Q: The target is a putative pyridoxamine 5'-phosphate oxidase domain protein from Gammaproteobacteria, and the binder is a 64-residue minibinder.

Target: MECAPGLDKLLSADNLAFIQKGISISVASRDRRLVPSLSRALACVRSEDSTQLRLVLVASQSQDLLRDINAGSAVAVGFTEPSTHRTLQIKGRDARVEPLSNLDREALARSKKAFGHEIGQLGFDDAFNQRFFHAEPHDLVVIAFTPEVVYQQTPGPGAGGVLKPDPSGQAEPGL

Starting binder: MKKLSTAELLASLTGDNPKTMFSIMSEVAELSYETKVELVRKMLELYGLEGDDDDEAIEEFLSR

Predicted structure:
């Protein structure tokens, strides 16, 4: 009974697929004075042991965020499908900055293609998608963290509700 | 549908509601209007939506 809990404890198979499919990802943290910092991620993939989420970011666009994560480890992530506005928010307290692995590079390639299709439905062209995903390979970095709480943030009834399946199925507040 | 405003494009990329975006920082003290403006301007930059209409787009987005 020493197996680490997996992402399945907090995220249904549908939600796990949703966050990894190549949609819009916003990332936030804050410093000790609670001053916020923001960036965006290009991809999300589950770790090989399925206990963490890994976010690919452009380091040069994320300097304040990375500083705050290195100092305090708190992270909040918004996942939005642009065509439907379906939105999940996921928070964690153990975020670390890591270099890319091949797992992350493969996820990035898939996300670029899928995101291009998504935003094409909104009238963005391929040139926009190429600019959106443009980064020098050495300028890419990963934030890895263990999800602790999930919020349903899709606009409409139920927005803001906590989604934290545990053995009891009870929702818990996050961050 | 094809001619979304900059604020509408930002909303589609961030979940439609500035309060949802700011809820990430729900433990933060009340954000001043100036701070909210700076955060939305950063988001326009991050998502590649900067343009001549930034001030209008920021006001429109924050009014949602």
């Amino acid at each position: 009974m020493e197996c680490a809990p997996g992402l399945d404890k907090l995220l249904s198979a549908d939600n796990l697929a949703f966050i990894q499919k190549g949609i819009s990802i916003s990332v936030a943290s804050r410093d000790r004075r609670l001053v916020p910092s923001l960036s965006r991620a290009l991809a999300c993939v589950r770790s090989e042991d399925s206990t963490q989420l890994r976010l690919v970011l452009v380091a040069s666009q994320s300097q304040d965020l990375l500083r705050d994560i290195n100092a305090g480890s708190a992270v909040a992530v918004g996942f939005t499908e642009p065509s439907t506005h379906r939105t999940l928010q996921i928070k964690g307290r153990d975020a670390r900055v890591e270099p890319l692995s091949n797992l992350d590079r493969e996820a990035l390639a898939r996300s670029k293609k899928a995101f291009g299709h998504e935003i094409g439905q909104l009238g963005f062209d391929d040139a926009f998608n190429q600019r959106f995903f443009h980064a020098e390979p050495h300028d890419l970095v990963v934030i890895a963290f263990t999800p602790e709480v999930v919020y349903q943030q899709t606009p409409g009834p139920g927005a803001g509700g906590v989604l934290k399946p545990d053995p009891s199925g009870q929702a818990e507040p996050g961050l | 549908m094809k001619k979304l405003s900059t604020a509408e494009l930002l909303a589609s990329l961030t979940g439609d509601n500035p309060k949802t975006m700011f809820s990430i920082m729900s433990e933060v003290a009340e954000l001043s209007y100036e701070t909210k403006v700076e955060l939305v301007r950063k988001m326009l930059e991050l998502y590649g939506l900067e343009g001549d209409d930034d001030d209008e787009a920021i006001e429109e987005f924050l009014s949602r």

How does the binder sit?

A: Its first helix lies against the target's Pro82, Phe115 and Phe124. A loop carrying binder residues 24 to 31 crosses the target's strands around Ala28, Pro36 and Gln89, and the third helix runs along the target's Leu38 to Arg40. All structures here, and all gains, losses and ties, are computed rather than measured.

Q: The first mutation is M25F, in that loop, where Met25 rests on the target's Pro36 and Leu38. What does it do to affinity?

A: It is predicted to raise it, so M25F enters the baseline. Phe25 keeps those contacts and adds the target's Ala28. A rigid, flat ring probably covers this nonpolar patch better than a flexible methionine.

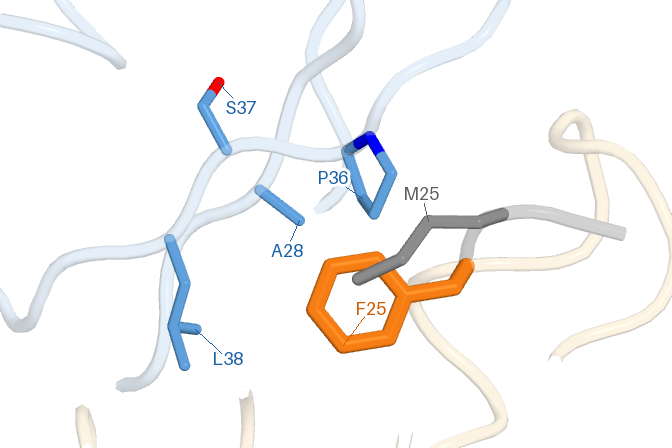
M25F beside the target's Ala28, Pro36 and Leu38, with the old side chain gray, the new one orange and target residues blue. The close-ups each come from a single predicted structure, whose polar contacts are dashed; some don't hold up in repeat predictions, and the text doesn't count them.

Q: Ser12, in the binder's first helix, touches the target's Pro82. Is S12A better, worse or the same?

A: The same, by prediction, so the baseline stays. Alanine still touches Pro82, suggesting that the serine hydroxyl contributes little.

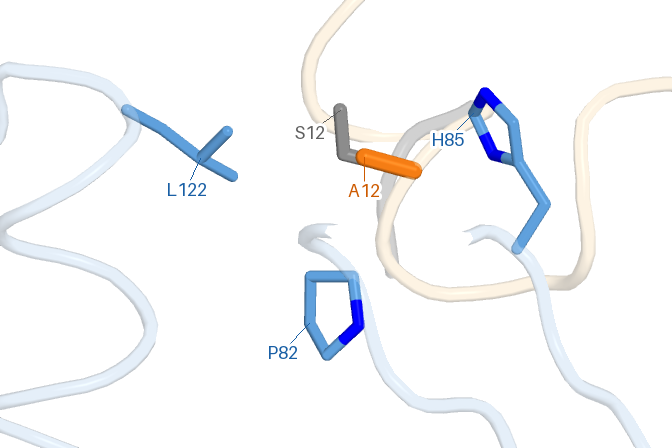
S12A with the target's Pro82, His85 and Leu122.

Q: The binder's Leu13 lies against the target's Ser24 and Phe115, and its backbone hydrogen-bonds to that serine. Would L13R mature affinity?

A: No, it is predicted to erode it badly. Arginine keeps the same contacts, so their loss is not the cause. More likely, a charge is costly to bury in such hydrophobic surroundings.

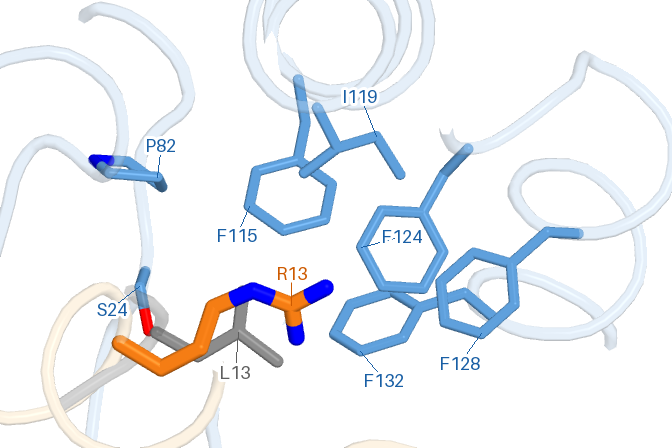
L13R among the target's Ser24, Phe115, Ile119, Phe124 and Phe128.

Q: Asp16, in a binder loop, meets the target's His85. What would you anticipate from D16Y?

A: Essentially no change in predicted binding, and it is not kept. Tyrosine retains His85 and reaches the target's Pro155, but that extra surface seems to be worth little.

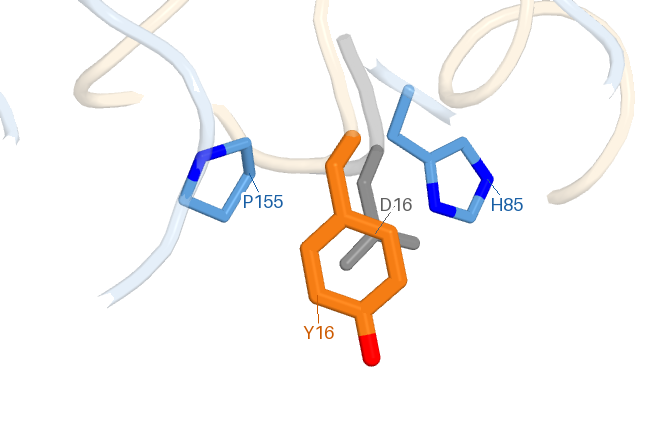
D16Y with the target's His85 and Pro155.

Q: In the binder's third helix, Leu46 contacts the target's Leu38, Ser39, Arg40 and Gln61, with a backbone hydrogen bond to Arg40. Is L46W worth it?

A: Probably not; binding is predicted to fall sharply. Tryptophan keeps those partners, but the binder's Tyr47 loses a hydrogen bond to the target's Ser24, and its Glu27 a salt bridge to the target's Lys91. The bulky ring may shift how the binder sits.

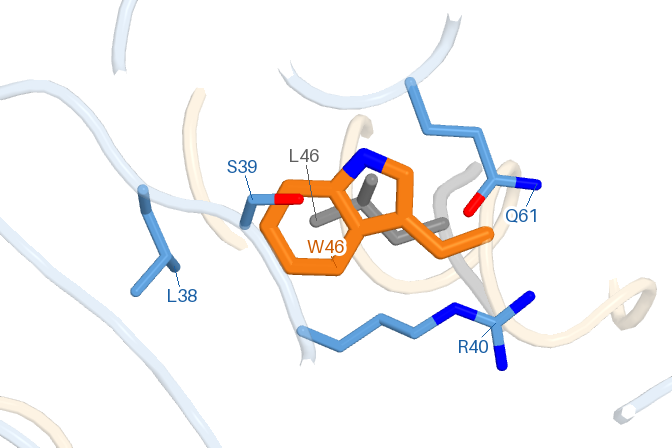
L46W against the target's Leu38, Ser39, Arg40 and Gln61.

Q: The binder's loop residue Glu27 forms salt bridges with the target's Arg30 and Lys91. Would E27Q make a stronger or a weaker candidate?

A: Neither; it is modelled as equivalent, and the baseline stands. Glutamine gives up the bridges and only grazes the target's Leu34. Salt bridges exposed to water often add little, which may be the case here.

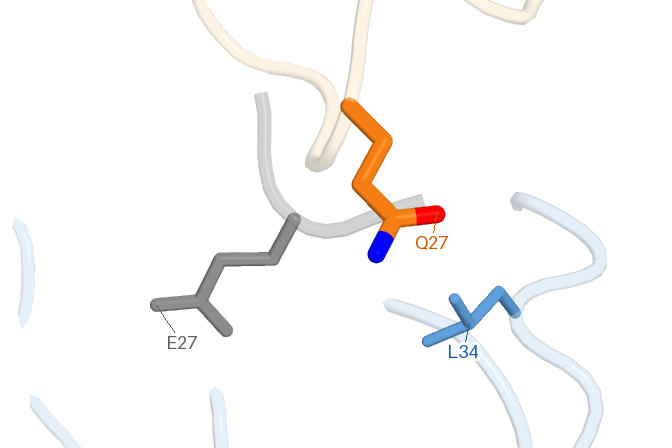
E27Q near the target's Leu34, with the old binder laid onto the new pose.

Q: Met1, at the binder's tip, just brushes the target's Leu122 and Gly123. What does M1T do to affinity?

A: Nothing meaningful in the prediction, so it is left out. Threonine finds no lasting partner, but there was little to lose.

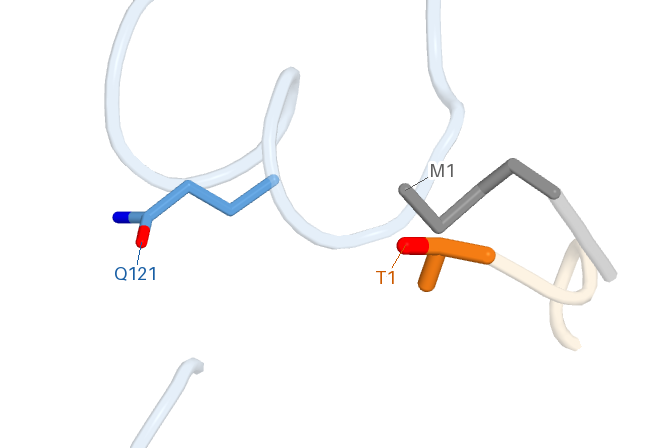
M1T near the target's Gln121, with the old binder laid onto the new pose.

Q: The binder's loop residue Val28 touches the target's Arg30, Leu34 and Pro36. How does V28A compare with the baseline?

A: It is predicted to bind better, and joins M25F in the baseline. Alanine retains only Pro36, so the contacts do not explain the gain. Perhaps removing a branched side chain lets the loop settle more comfortably.

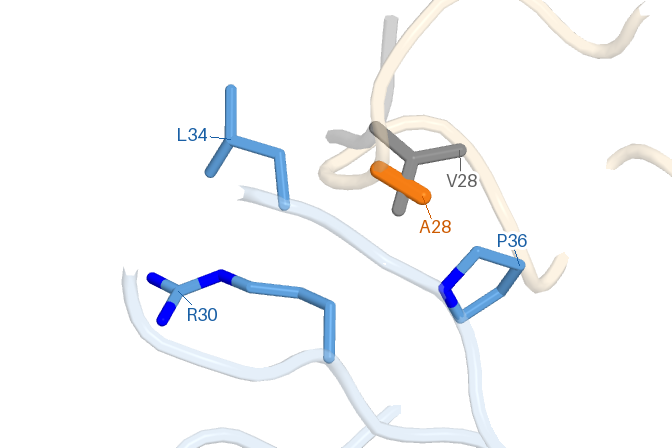
V28A with the target's Arg30, Leu34 and Pro36.

Q: In the same binder loop, Ile24 sits on the target's Ser26, Ala28 and Gln89. Would I24T count as affinity-maturing?

A: No, predicted affinity drops steeply. Threonine hydrogen-bonds to Gln89 and touches the target's Ala76, but leaves Ser26 and Ala28. A new polar bond apparently cannot replace isoleucine's hydrophobic bulk on these strands.

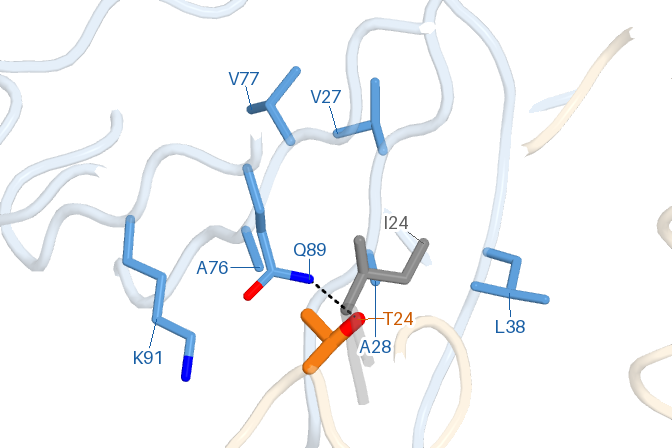
I24T with the target's Ala28, Ala76 and Gln89.

Q: Next comes S12Y+L13F+E27R. The binder's Ser12 touches the target's Pro82, Leu13 its Ser24, Pro82 and Phe115, and Glu27 pairs with its Arg30. What would you expect?

A: Essentially no change in computed binding, so the baseline holds. Tyr12 adds the target's Leu122 and Phe124, Phe13 adds its Ile119, Phe124 and Phe128, and Arg27 trades the salt bridge for contact with its Leu34. The added contacts bring no net benefit, though the mutations could be offsetting one another.

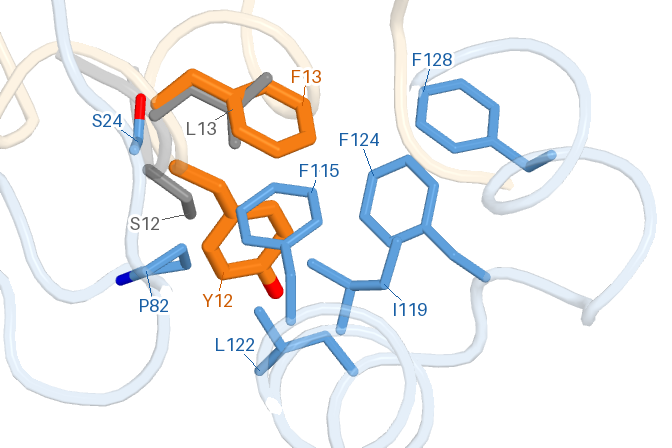
L13F and S12Y with the target's Pro82, Phe115, Ile119, Leu122, Phe124 and Phe128.

Q: The binder's Phe25 covers the target's Ala28, Pro36 and Leu38. Is F25Y worth making?

A: Probably not; weaker binding is predicted. Tyrosine holds only Pro36, and the binder's Ala29 loses its backbone hydrogen bond with the target's Leu34. The added hydroxyl likely fits this nonpolar patch poorly and displaces the loop.

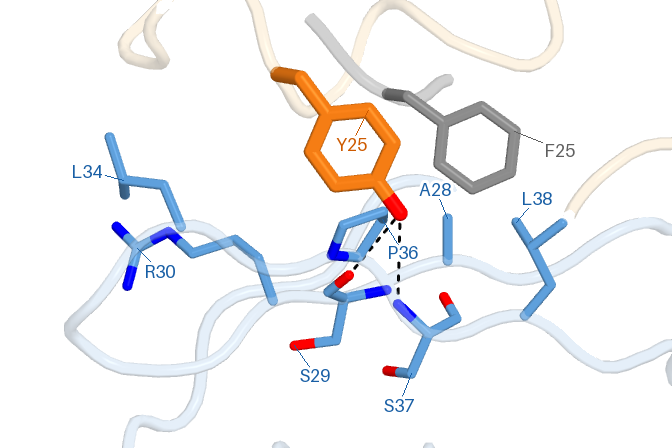
F25Y with the target's Ala28, Leu34, Pro36 and Leu38.

Q: Thr20, in the binder's second helix, rests on the target's Thr87. Is T20L a stronger or a weaker candidate?

A: Weaker, the prediction suggests. Leucine leaves Thr87 for the target's Ala159 and makes a backbone hydrogen bond to its Gln153. Threonine's small, polar side chain may simply suit the spot beside Thr87 better.

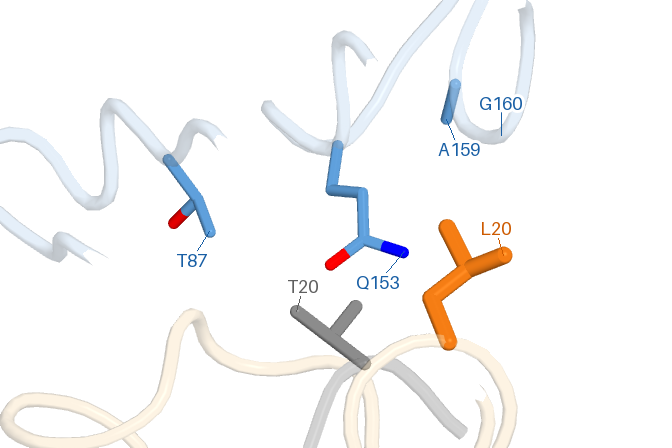
T20L with the target's Thr87, Gln153 and Ala159.

Q: Tyr47, in the binder's third helix, hydrogen-bonds to the target's Ser24 and Ser26 and leans on its Arg40 and Phe132. What does Y47R do to affinity?

A: Predicted affinity holds steady, and Tyr47 stays. Arginine loses Arg40 but keeps both serines and Phe132, and bonds to the backbone of the target's Ile25. A long side chain with a hydrogen-bonding tip seems to be enough.

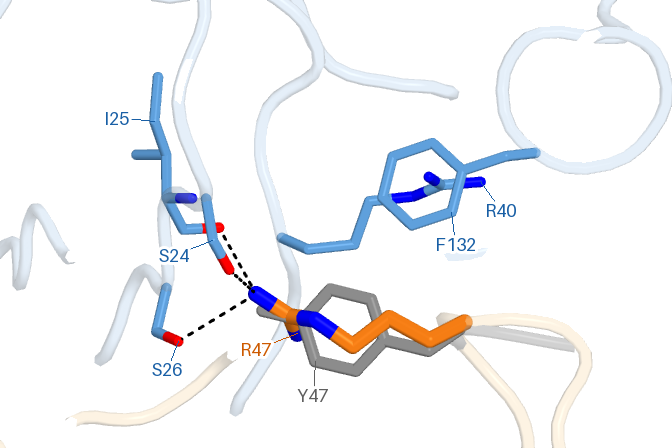
Y47R with the target's Ser24, Ile25, Ser26, Arg40 and Phe132.

Q: The binder's Ser12 and Leu13 sit as before, around the target's Ser24, Pro82 and Phe115, and its Ser23 hydrogen-bonds to the target's Gln89. Is S12A+L13I+S23T better, worse or the same?

A: Much worse, by prediction. Ala12 only skims the target, and Ile13 keeps just its backbone bond to Ser24. Thr23 keeps Gln89 and adds the target's Gln153. Since S12A alone was neutral on an earlier baseline, the lost packing at position 13 is the likeliest cause, though this round does not isolate it.

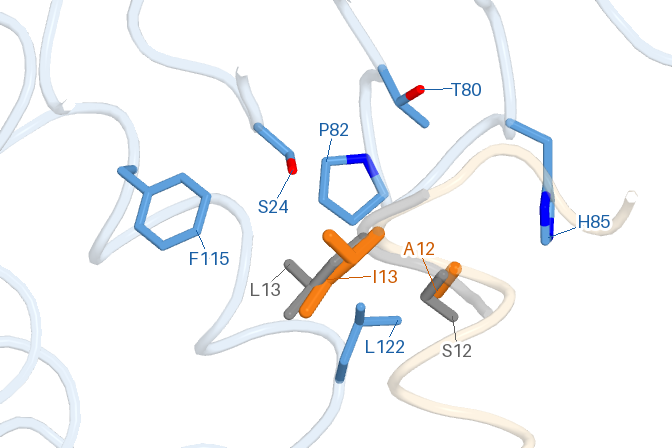
L13I and S12A with the target's Ser24, Pro82, His85 and Phe115.

Q: The binder's Met1 has no lasting partner here. In its first helix, Leu9 meets the target's Phe124, and Thr14 grazes its Ser26 and Thr80. Would M1I+L9F+T14P mature affinity?

A: No, a large loss is predicted. Ile1 only brushes the target's Asp125, while Phe9 and Pro14 hold no consistent contact. Proline may distort the helix, or the larger ring may not fit; this round cannot separate the two.

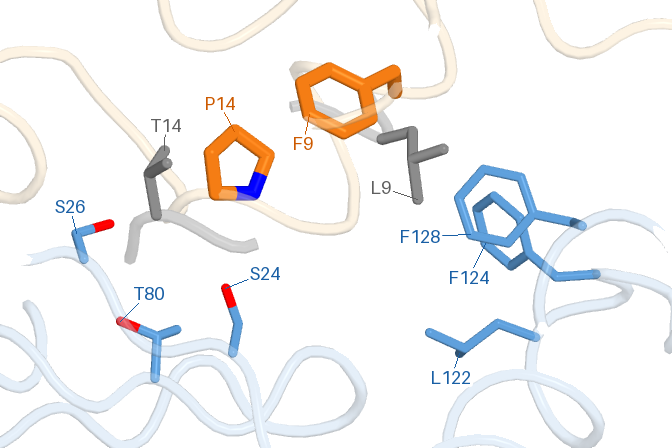
L9F and T14P with the target's Ser26, Thr80 and Phe124.

Q: The binder's Ala28 touches the target's Pro36. What would you anticipate from A28W?

A: A decline in predicted binding. Tryptophan leaves Pro36 for the target's Ala28, Ser29, Arg30 and Ala76, and the binder's Leu13 loses some of its packing. With alanine also ahead of valine, this position seems to prefer a small side chain.

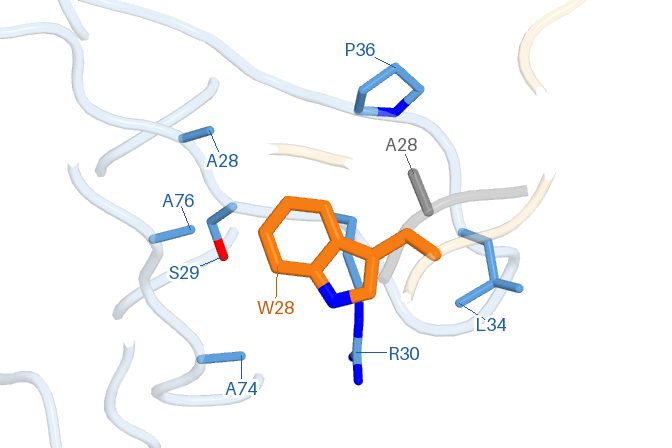
A28W with the target's Ala28, Ser29, Arg30, Pro36 and Ala76.

Q: The binder's Thr20 meets the target's Thr87, Ala29 touches its Leu34 and shares a backbone hydrogen bond with it, and Leu39 meets its Leu38. Is T20V+A29S+L39M worth it?

A: Probably not; binding is expected to fall. Val20 moves to the target's Gln153, Ser29 loses its hold on Leu34, and Met39 adds the target's Pro36. Losing Thr87 echoes T20L, but no single mutation can be blamed.

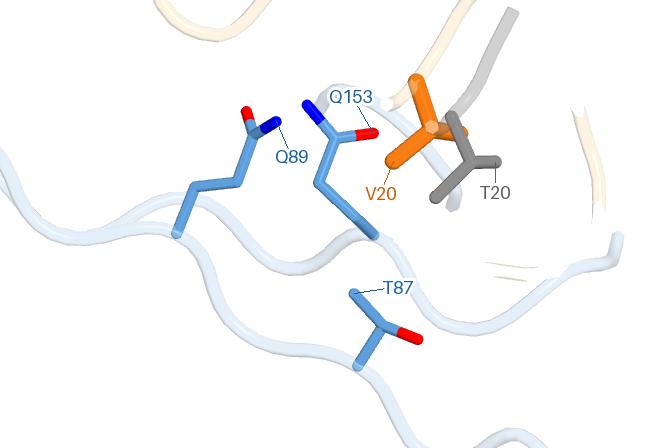
T20V with the target's Thr87, Gln89 and Gln153.

Q: The binder's Lys2 grazes the target's Leu122 and Gly123, and Gly15 its Thr80, Thr87 and Pro155. Lys42 touches the target's Leu38 and bonds to the backbone of its Gln61. Is K2P+G15K+K42N a stronger or a weaker candidate?

A: Far weaker, as predicted. The variant cannot be placed reliably on the target, so its contacts are unknown. Glycine may permit a turn that lysine resists, and asparagine may be too short to replace Lys42, but these are guesses.

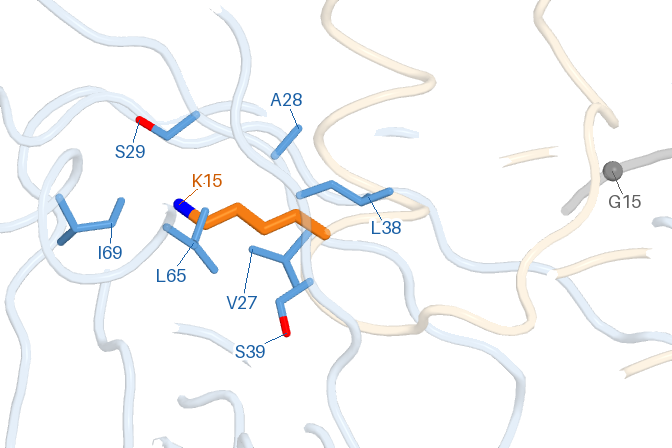
G15K with the target's Val27, Ala28, Ser29 and Leu38, the variant laid onto the earlier design's pose.

Q: The binder's Glu27 pairs with the target's Arg30, Ala29 holds its Leu34, and Met43 in the third helix touches its Leu38. What does E27F+A29R+M43R do to affinity?

A: It raises predicted affinity, and all three mutations enter the baseline. Phe27 spreads over the target's Ala28 to Arg30 and Ala74 to Ala76, with a backbone hydrogen bond to Arg30. Arg29 keeps Leu34 and bonds to the backbone of the target's Arg33. Arg43 keeps Leu38 and bonds to the target's Ser26. Broader packing and new hydrogen bonds plausibly outweigh the lost salt bridge, but the credit belongs to the set.

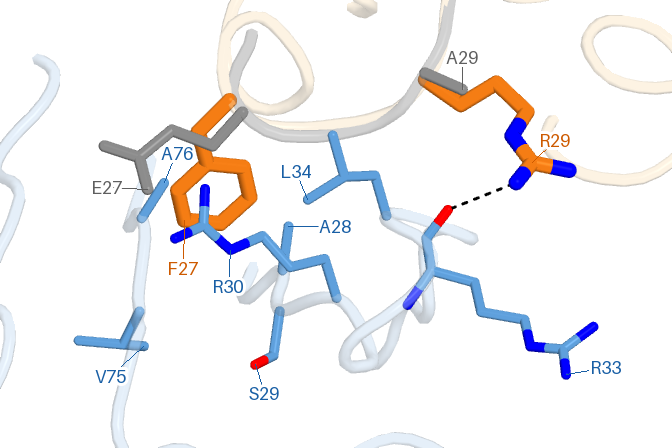
E27F and A29R with the target's Ala28, Arg30, Arg33, Leu34, Val75 and Ala76.

Q: Which design is best overall?

A: The one carrying M25F+E27F+V28A+A29R+M43R. It is predicted to bind far better than the start, and its interface is modelled with confidence.

Final binder: MKKLSTAELLASLTGDNPKTMFSIFSFARELSYETKVELVRKRLELYGLEGDDDDEAIEEFLSR

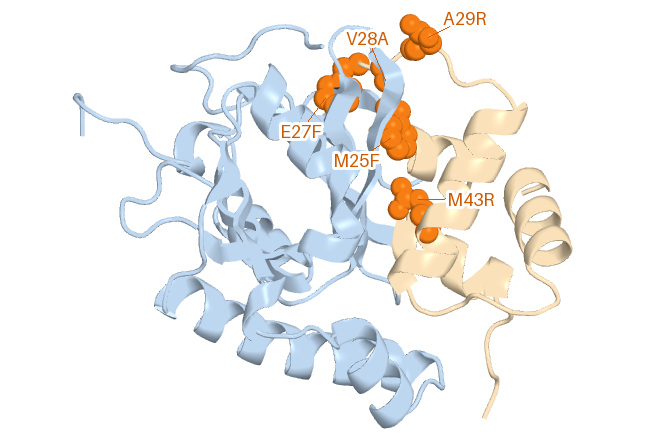
The whole final complex, with the target pale blue, the binder pale orange and the side chains that differ from the start as orange spheres.

Q: What does this target want from a binder?

A: The predictions favor a hydrophobic loop across the target's strands: isoleucine at binder position 24, phenylalanine at 25 over the target's Pro36 and Leu38, and a small alanine at 28. They also favor Phe27, Arg29 and Arg43 in the binder, though only as a group.

On either side, they favor leucine at binder position 13 against the target's Phe115, where phenylalanine is tolerated in one combination, along with threonine at 20 and leucine at 46. Position 47 takes tyrosine or arginine to reach the target's serines. Binder positions 1, 12 and 16 appear forgiving, and the salt bridges from 27 dispensable.

They argue against a charge at binder position 13, hydroxyl-bearing replacements at 24 or 25, leucine at 20, and tryptophan at 28 or 46. Extra contacts alone are no sign of better predicted binding; the side chain's size and polarity have to suit the site.